# Reshaping a minibinder for a thiamine phosphate synthase/TenI domain protein

Let's begin with an arginine. It sits in a loop of our target, a thiamine phosphate synthase/TenI domain-containing protein from Pseudomonadota, and brings positive charge to a site that also offers histidines and nonpolar patches. Facing it is a helical minibinder of 81 residues.

Here is the target: MEPLLPANAPVLRALELPPVYGITMAEDVGEDIFVEQARIAMDRGLRLVQLREKSFSAEGISRFAARIRDLARARGARVLLNGEAETARALGCDGVHWTAARLLAAQTRPRDILCAASCHDKMDLARAAALGLDFAVLGPVKATPSHPAMRPLGWEAFAGLARASPLPIYALGGLTAGDVDDAIDHGAHGVALRRGAWVQ

And here is the starting binder: SEEERDARLEIEAKESLAQFQAFLAGLQKDLVEAKARLKAVKGTAAEVENIEFDIDYAEDNISELKEIIKGAQERLREYQQ

This is the structural model for those sequences.
């Protein structure tokens, strides 16, 4: 497969976002077990994945990313790296997923790969929209006492934020794959799941 | 006009730095609290997962904020000569 021309053209011509965004948990269950869970999930229709493994070394992430990327390519799924755009490119990922901190610090987005971010309030979402990100994750749905002003307070507050945003929004926090229809009814595009994406 | 623009940029840089520093301080406090909650929890797998989410969120952002703040401090020093 030849790389594109011109050199900085977007990788994606028409982004079609699926209803579930799965966040990896290889550290929790073991890498070999997780890769098999990922294969099964993608065979069943999971099409969007965030690689997020805090304890993996750079070499560990590289090897893990190659395994997940190969599964995804064979099945039409897309993979975003939780990290930096340059690393996502080097690992052959389809995009990058930013933390709120990275989102708020960024002046521009990468244009050659997908870019998404974790958002927690109106300010984060406004920043994501201003930078033209491809989608955002909004959560957690439940607040902790330490951050009562920073989070959606259940589905009603979530809906207010999600419906006001021009970006597709995935709901995160205490959800399962069975919550997709409910999330959509409240203005989400779908749900972002860690454990619930890989149930086997 | 140039002097007005430079003064405005310095004020904005100071405000941005303060916002990141406050974000970091809040997350550091939240992380300590969440780790204590995790150690004390006698709940379901779902309750444990929610606490682990809070820890993950704080750790991810703390790591990046430290670098972001360092860069913002350097830029502010440039405005101040």
């Amino acid at each position: 497969m030849e790389p594109l021309l011109p050199a900085n053209a977007p990788v994606l011509r028409a982004l079609e976002l699926p209803p579930v965004y799965g966040i990896t948990m290889a550290e929790d269950v073991g890498e070999d077990i997780f890769v098999e869970q990922a294969r099964i999930a993608m065979d069943r229709g999971l099409r969007l994945v965030q690689l997020r493994e805090k304890s993996f070394s750079a070499e560990g992430i590289s090897r893990f990313a190659a395994r997940i990327r190969d599964l995804a390519r064979a099945r039409g799924a897309r993979v975003l790296l939780n990290g930096e755009a340059e690393t996502a490119r080097a690992l052959g990922c389809d995009g990058v997923h930013w933390t709120a901190a990275r989102l708020l610090a960024a002046q521009t987005r990468p244009r050659d790969i997908l870019c998404a971010a974790s958002c927690h309030d109106k300010m984060d979402l406004a920043r994501a929209a201003a930078l033209g990100l491809d989608f955002a994750v909004l959560g957690p749905v439940k607040a902790t006492p330490s951050h009562p002003a920073m989070r959606p307070l259940g589905w009603e507050a979530f809906a207010g934020l999600a419906r006001a945003s021009p970006l597709p929004i995935y709901a995160l926090g205490g959800l399962t794959a069975g919550d997709v229809d409910d999330a959509i009814d409240h203005g989400a595009h779908g749900v972002a799941l860690r454990r619930g994406a890989w149930v086997q | 006009s140039e002097e007005e623009r430079d003064a405005r940029l310095e004020i904005e840089a100071k405000e941005s730095l303060a916002q990141f520093q406050a974000f970091l301080a809040g997350l550091q406090k939240d992380l300590v609290e969440a780790k204590a909650r995790l150690k004390a929890v006698k709940g379901t797998a779902a309750e444990v997962e929610n606490i682990e989410f809070d820890i993950d969120y704080a750790e991810d952002n703390i790591s990046e904020l430290k670098e972001i703040i360092k860069g913002a401090q350097e830029r502010l020093r440039e405005y101040q000569q």

That arginine is the target's Arg52. The binder meets it with helix 2, which supplies most of the starting interface. Every structure and binding effect we discuss is a computer prediction, presumably a reasonable guess, but never a measurement. Each mutant is built from, and compared with, the best design so far, which we call the incumbent.

## p.Glu49Asn and p.Ile68Arg

With p.Glu49Asn and p.Ile68Arg in helix 2, our mutant comes out far behind in the prediction. Originally, Glu49 forms a salt bridge with target Arg195, and Ile68 rests against target Ala101 and Ala105. The mutant cannot be placed reliably. Losing a charge pair or putting arginine on a nonpolar patch could each be responsible, and we keep the starting design.

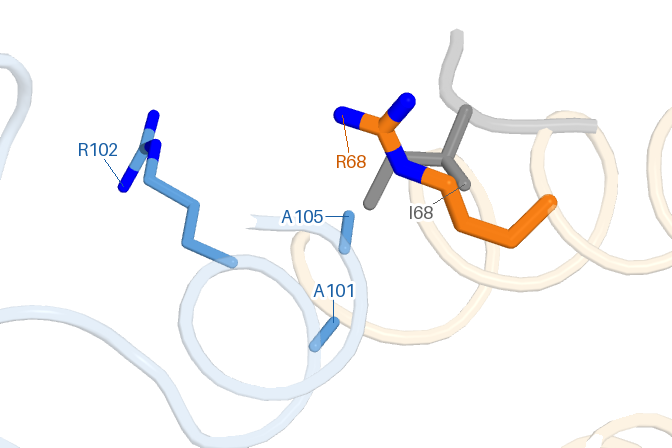
Here is p.Ile68Arg near target Ala101, Arg102 and Ala105, with the old side chain gray, the new one orange and target residues blue. In every panel, a dashed line is a polar contact in that particular model; the text follows the consensus of the predictions, so the two can differ.

## p.Asp30Glu and p.Glu33Arg

In helix 1, p.Asp30Glu with p.Glu33Arg scores about level with the incumbent. Position 30 loses its hydrogen bond to target His147, while position 33 has no stable partner before or after. The binder also shifts, so that its Glu49 stops packing against target Arg195. These losses seem affordable, but neither substitution is kept.

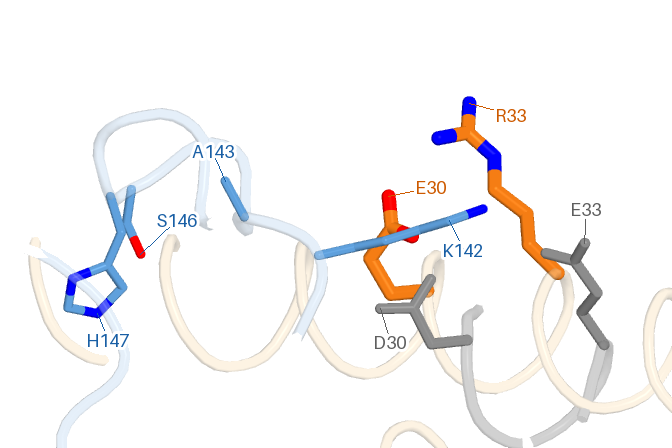
We see p.Asp30Glu and p.Glu33Arg with target Lys142, Ala143, Ser146 and His147.

## p.Asn50Leu and p.Asp54Phe

Together, p.Asn50Leu and p.Asp54Phe are expected to help. The old polar side chains in helix 2 only graze the target, Asn50 at Gly174 and Asp54 at Thr144. Now Leu50 packs against target Thr144 and Phe54 against target Met150.

Covering these loop surfaces with hydrophobic groups probably outweighs the losses elsewhere, which include the salt bridge from binder Glu52 to target Arg195. We cannot divide the credit, and both substitutions enter the incumbent.

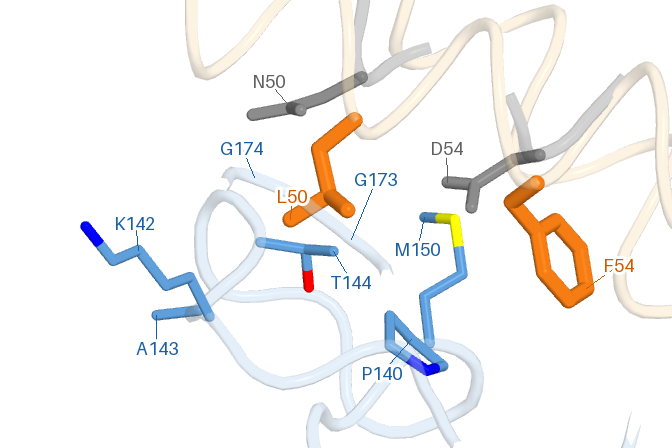
The substitutions p.Asn50Leu and p.Asp54Phe appear among target Pro140, Thr144, Met150 and Gly174.

## p.Tyr57His

The single substitution p.Tyr57His scores below the incumbent. From helix 2, tyrosine lies against target His120, whereas histidine merely brushes target Arg52. The smaller ring apparently gives up a useful contact without replacing it, so Tyr57 stays.

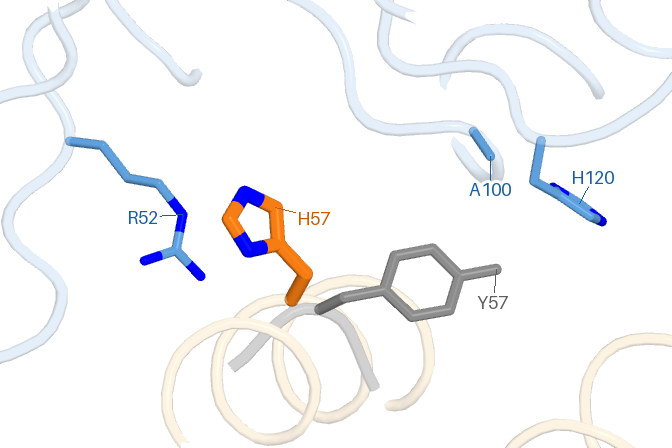
Target Arg52, Ala100 and His120 surround p.Tyr57His.

## p.Glu33Thr and p.Glu47Tyr

Combining p.Glu33Thr and p.Glu47Tyr puts the mutant behind in the prediction. In helix 1, Thr33 packs against target His147, which the glutamate only skims. In helix 2, position 47 trades target Pro145 for Thr144. Binder Phe54 and Tyr57 even gain packing, so the contacts don't explain the setback. We discard the pair.

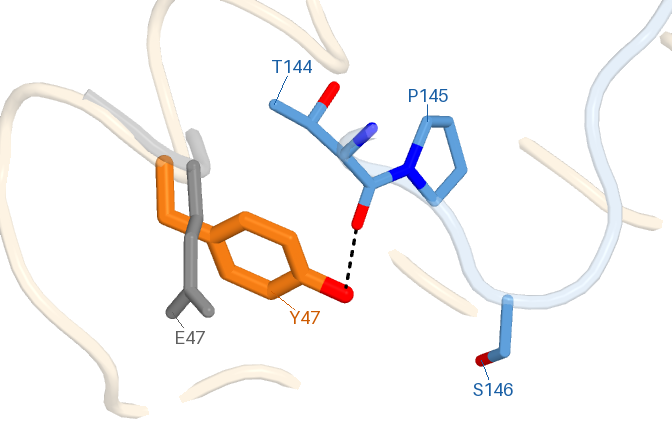
This is p.Glu47Tyr beside target Thr144, Pro145 and Ser146.

## p.Asp56Ser and p.Glu59Lys

Next, p.Asp56Ser and p.Glu59Lys leave the prediction essentially unchanged. Both original helix 2 acids form salt bridges with target Lys54. Afterwards, Ser56 hydrogen-bonds to target Arg52, and Lys59 finds no lasting partner. Perhaps the new bond compensates, or the bridges contribute little. The incumbent stands.

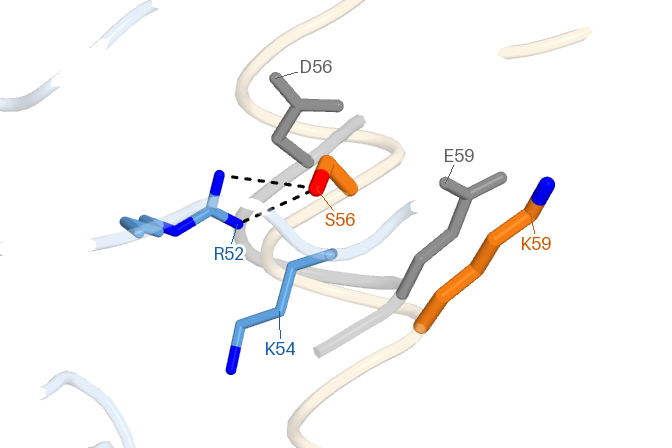
Target Arg52 and Lys54 are drawn with p.Asp56Ser and p.Glu59Lys.

## p.Phe23Tyr and p.Tyr57Trp

The aromatic pair p.Phe23Tyr and p.Tyr57Trp is expected to hurt badly. In the incumbent, Phe23 of helix 1 sits against target Ala100 and Ala101, and Tyr57 against target His120. No trustworthy arrangement emerges for the mutant. An added hydroxyl on a nonpolar surface or an oversized ring might be the trouble, and we take neither forward.

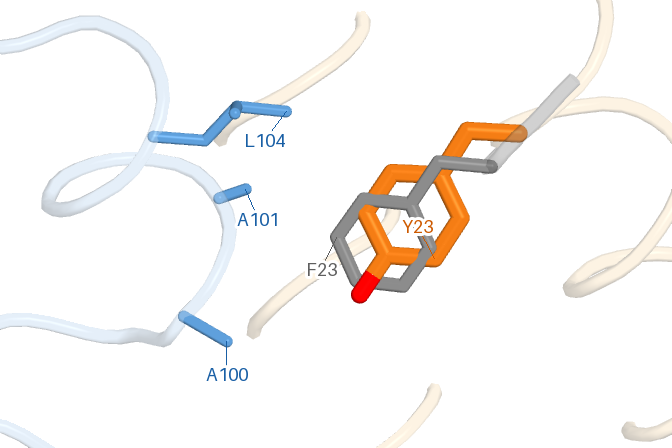
Here p.Phe23Tyr is shown with target Ala100, Ala101 and Leu104.

## p.Asp56Ser

On its own, p.Asp56Ser roughly ties with the incumbent. Aspartate's packing and salt bridge with target Lys54 give way to a backbone hydrogen bond with target Arg52. This position seems not to need a negative charge, though with nothing gained we retain Asp56.

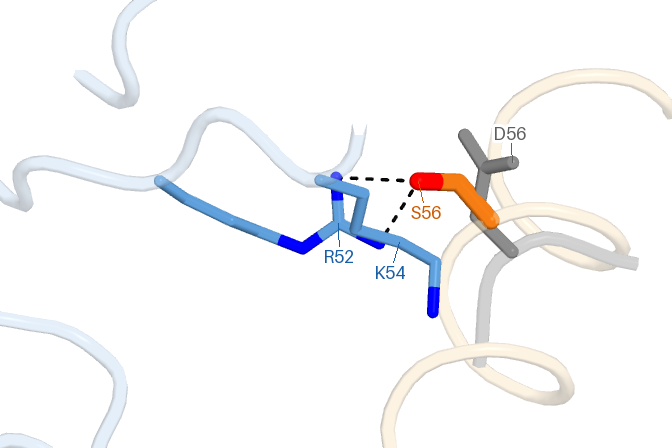
We look at p.Asp56Ser next to target Arg52 and Lys54.

## p.Glu59Pro

The p.Glu59Pro mutant scores far below the incumbent and is dropped. Glu59 pairs with target Lys54, and with proline there is no dependable model of the complex. Remember that the mutant carrying Lys59 gives up that same bridge at no overall cost. The likelier cause is therefore the backbone: proline lacks the amide hydrogen a helix needs and may distort helix 2.

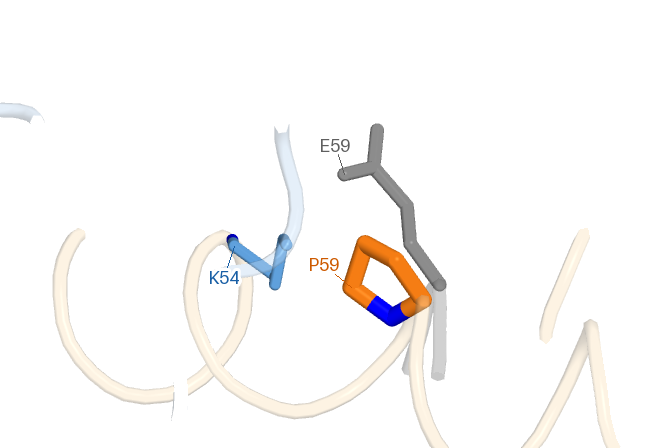
Target Lys54 appears alongside p.Glu59Pro.

## p.Tyr57Glu

Now p.Tyr57Glu, which comes out far ahead in the prediction. Where tyrosine packs against target His120, glutamate makes a hydrogen bond to it. Nearby, binder Phe53 moves its packing from target Leu172 to Arg52.

Why might this work? A carboxylate is a good acceptor for a histidine's ring NH, and its charge plausibly suits the neighborhood of Arg52. This substitution comes alone, so it earns the credit, and Glu57 joins the incumbent.

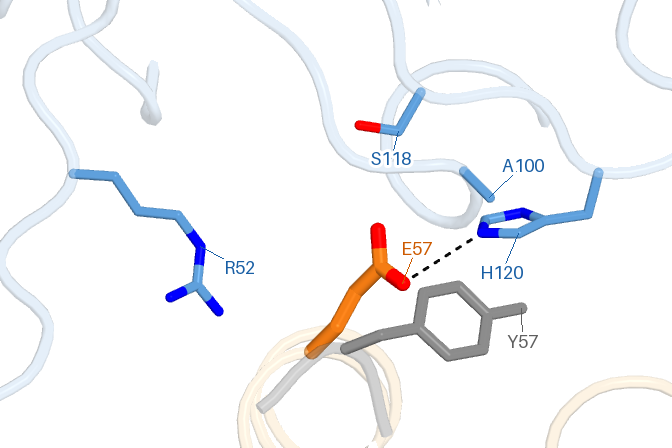
This view shows p.Tyr57Glu with target Arg52, Ala100, Ser118 and His120.

## p.Ile68Ala

Shortening a side chain with p.Ile68Ala makes little predicted difference. Isoleucine covers target Ala101 and Ala105, while alanine scarcely reaches Ala105. Elsewhere, binder Phe53 regains target Leu172, and binder Asp56 loses its bridge to target Lys54. The packing at 68 looks dispensable here, but the incumbent keeps its isoleucine.

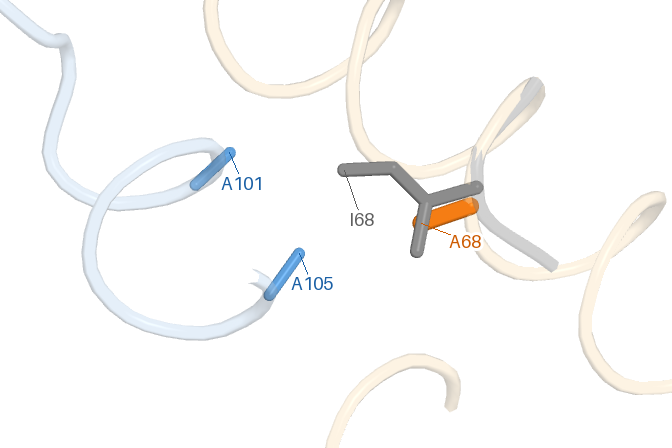
Target Ala101 and Ala105 are shown beside p.Ile68Ala.

## p.Ser16Arg and p.Asp56Ser

A mutant carrying p.Ser16Arg and p.Asp56Ser scores above the incumbent and replaces it. In helix 1, Ser16 has no consistent contact, but the longer arginine hydrogen-bonds to the backbone of target Leu104 and Ala105, despite the like charge of target Arg127 nearby. Position 56 exchanges its bridge to target Lys54 for hydrogen bonding to Arg52.

Since Ser56 alone is neutral, Arg16 is the tempting explanation. That comparison has tyrosine at 57, however, so the serine may contribute here too.

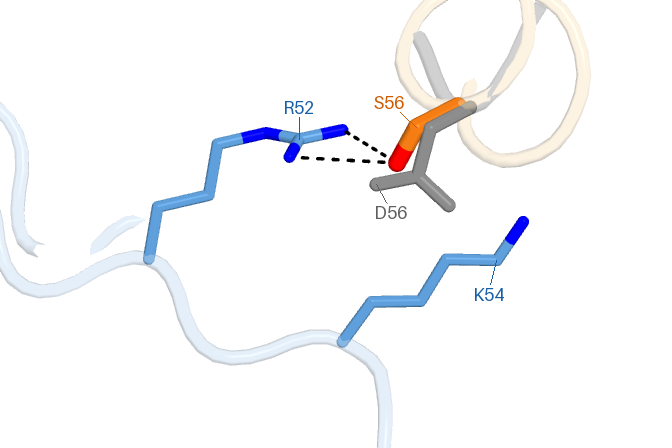
The close-up shows p.Asp56Ser with target Arg52 and Lys54.

## p.Ser56Lys and p.Glu57Leu

With p.Ser56Lys and p.Glu57Leu, we fall far behind in the prediction. The incumbent's residues hydrogen-bond to target Arg52 and His120 respectively, and the mutant has no convincing placement. Lysine may be repelled by target Arg52 and Lys54, while leucine's side chain cannot hydrogen-bond at all. Both are set aside.

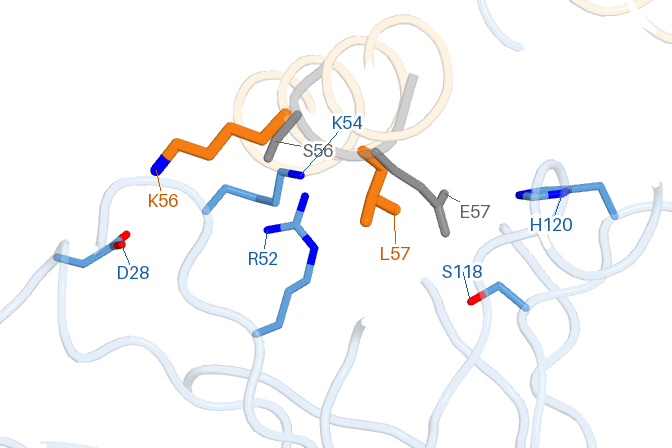
Here are p.Ser56Lys and p.Glu57Leu among target Asp28, Arg52, Lys54 and His120.

## p.Leu65Phe and p.Ile68Val

Further along helix 2, p.Leu65Phe with p.Ile68Val is expected to hurt greatly. Phenylalanine still meets target Ala101, as leucine does, while position 68 loses Ala101 and keeps Ala105. Helix 1 suffers too: binder Arg16, Gln19 and Phe23 lose contacts with target Ala105, Leu104 and Ala100 respectively.

Because alanine is tolerated at 68, we might suspect the bulky ring at 65 of nudging helix 1 away. That remains an inference, and the pair is rejected.

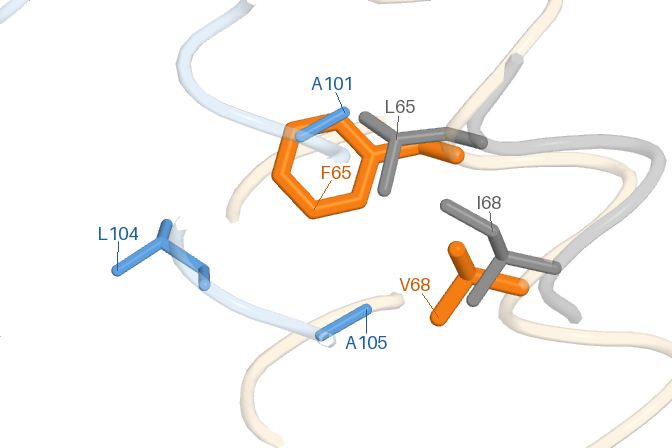
Target Ala101, Leu104 and Ala105 accompany p.Leu65Phe and p.Ile68Val.

## p.Phe53Asp and p.Ile68Trp

The combination of p.Phe53Asp and p.Ile68Trp scores below the incumbent. Phe53 nestles against target Arg52, Leu172 and Arg194, whereas aspartate offers only a salt bridge to Arg194. Trp68 holds on to target Ala105 but loses Ala101. A charge pair may be a poor exchange for broad packing, though tryptophan could share the blame. Neither is retained.

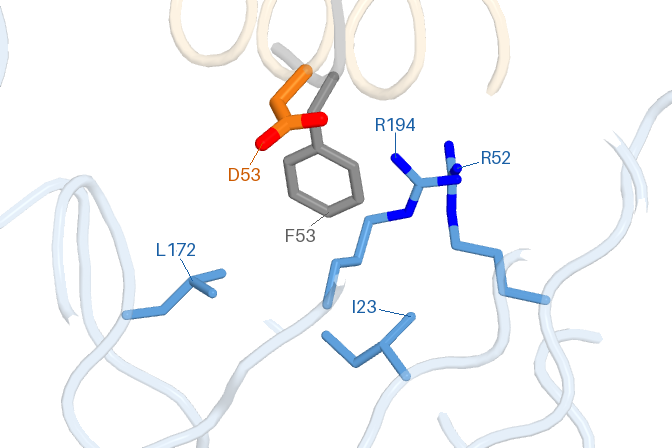
We see p.Phe53Asp amid target Ile23, Arg52, Leu172 and Arg194.

## p.Glu47Gln and p.Asp60Leu

For p.Glu47Gln with p.Asp60Leu, the prediction is about even. Gln47 settles against target Thr144, which glutamate hardly reaches. Position 60 swaps a salt bridge with target Arg52 for packing against target Thr99. Binder Glu57 now bridges to Arg52, possibly making up the difference. We stay with the incumbent.

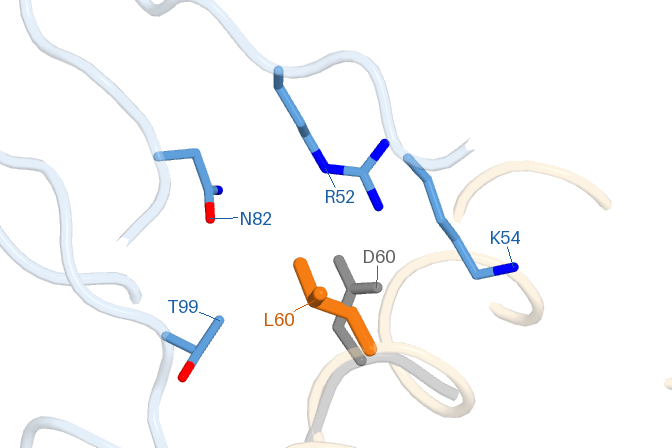
This is p.Asp60Leu with target Arg52, Lys54, Asn82 and Thr99.

## p.Leu38Tyr

In helix 1, p.Leu38Tyr comes out ahead in the prediction and is kept. Neither leucine nor tyrosine makes a sustained contact with the target, yet the binder repositions. Its Arg5 gains a hydrogen bond and packing with target Gln107, and its Leu9 meets target Ala105, while Arg16 releases the target backbone. The effect is presumably indirect, and the contacts don't tell us why the shift occurs.

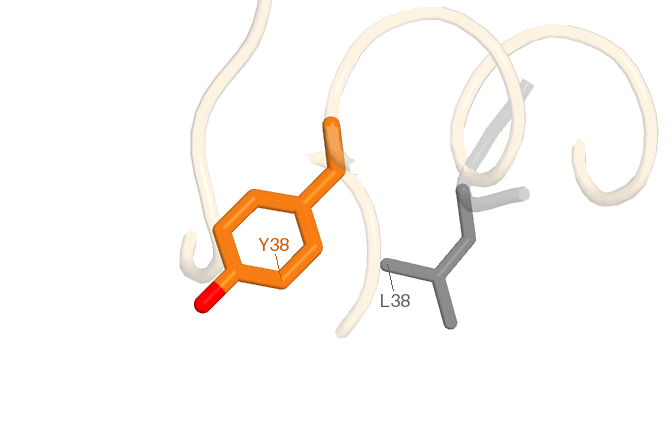
For p.Leu38Tyr, the old binder is laid onto the new pose, with no target residue close enough to draw.

## What this target wants from a binder

That mutant is our best design, scoring far above the start with a confidently predicted interface. It carries p.Ser16Arg, p.Leu38Tyr, p.Asn50Leu, p.Asp54Phe, p.Asp56Ser and p.Tyr57Glu.

Here is its sequence: SEEERDARLEIEAKERLAQFQAFLAGLQKDLVEAKARYKAVKGTAAEVELIEFFISEAEDNISELKEIIKGAQERLREYQQ

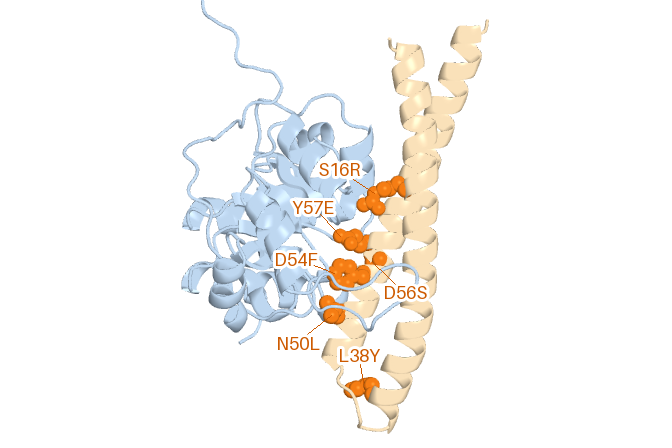
The whole final complex has the target in pale blue, the binder in pale orange and the side chains that differ from the start as orange spheres.

So what do the predictions favor? The clearest preference is glutamate at binder position 57, hydrogen-bonded to target His120. Beside it they favor hydrophobic side chains: Leu50 and Phe54 against the target loops around Ala143 and Gly173, and Phe53 against target Ile23, Arg52, Leu172 and Arg194.

Polar partners complete the modelled interface. Binder Ser56 and Asp60 engage target Arg52, although both positions tolerate alternatives, and binder Glu49 and Glu64 pair with target Arg195 and Arg102 respectively. In helix 1, the favored design has aromatic packing at 20 and 23, Arg16 now bridging to target Asp124, and Tyr38 away from the interface.

The predictions argue against proline at 59 and histidine at 57. Less certainly, because those substitutions come in pairs, they discourage lysine at 56, leucine or tryptophan at 57, aspartate at 53, losing the acid at 49, and larger side chains at 23, 65 and 68.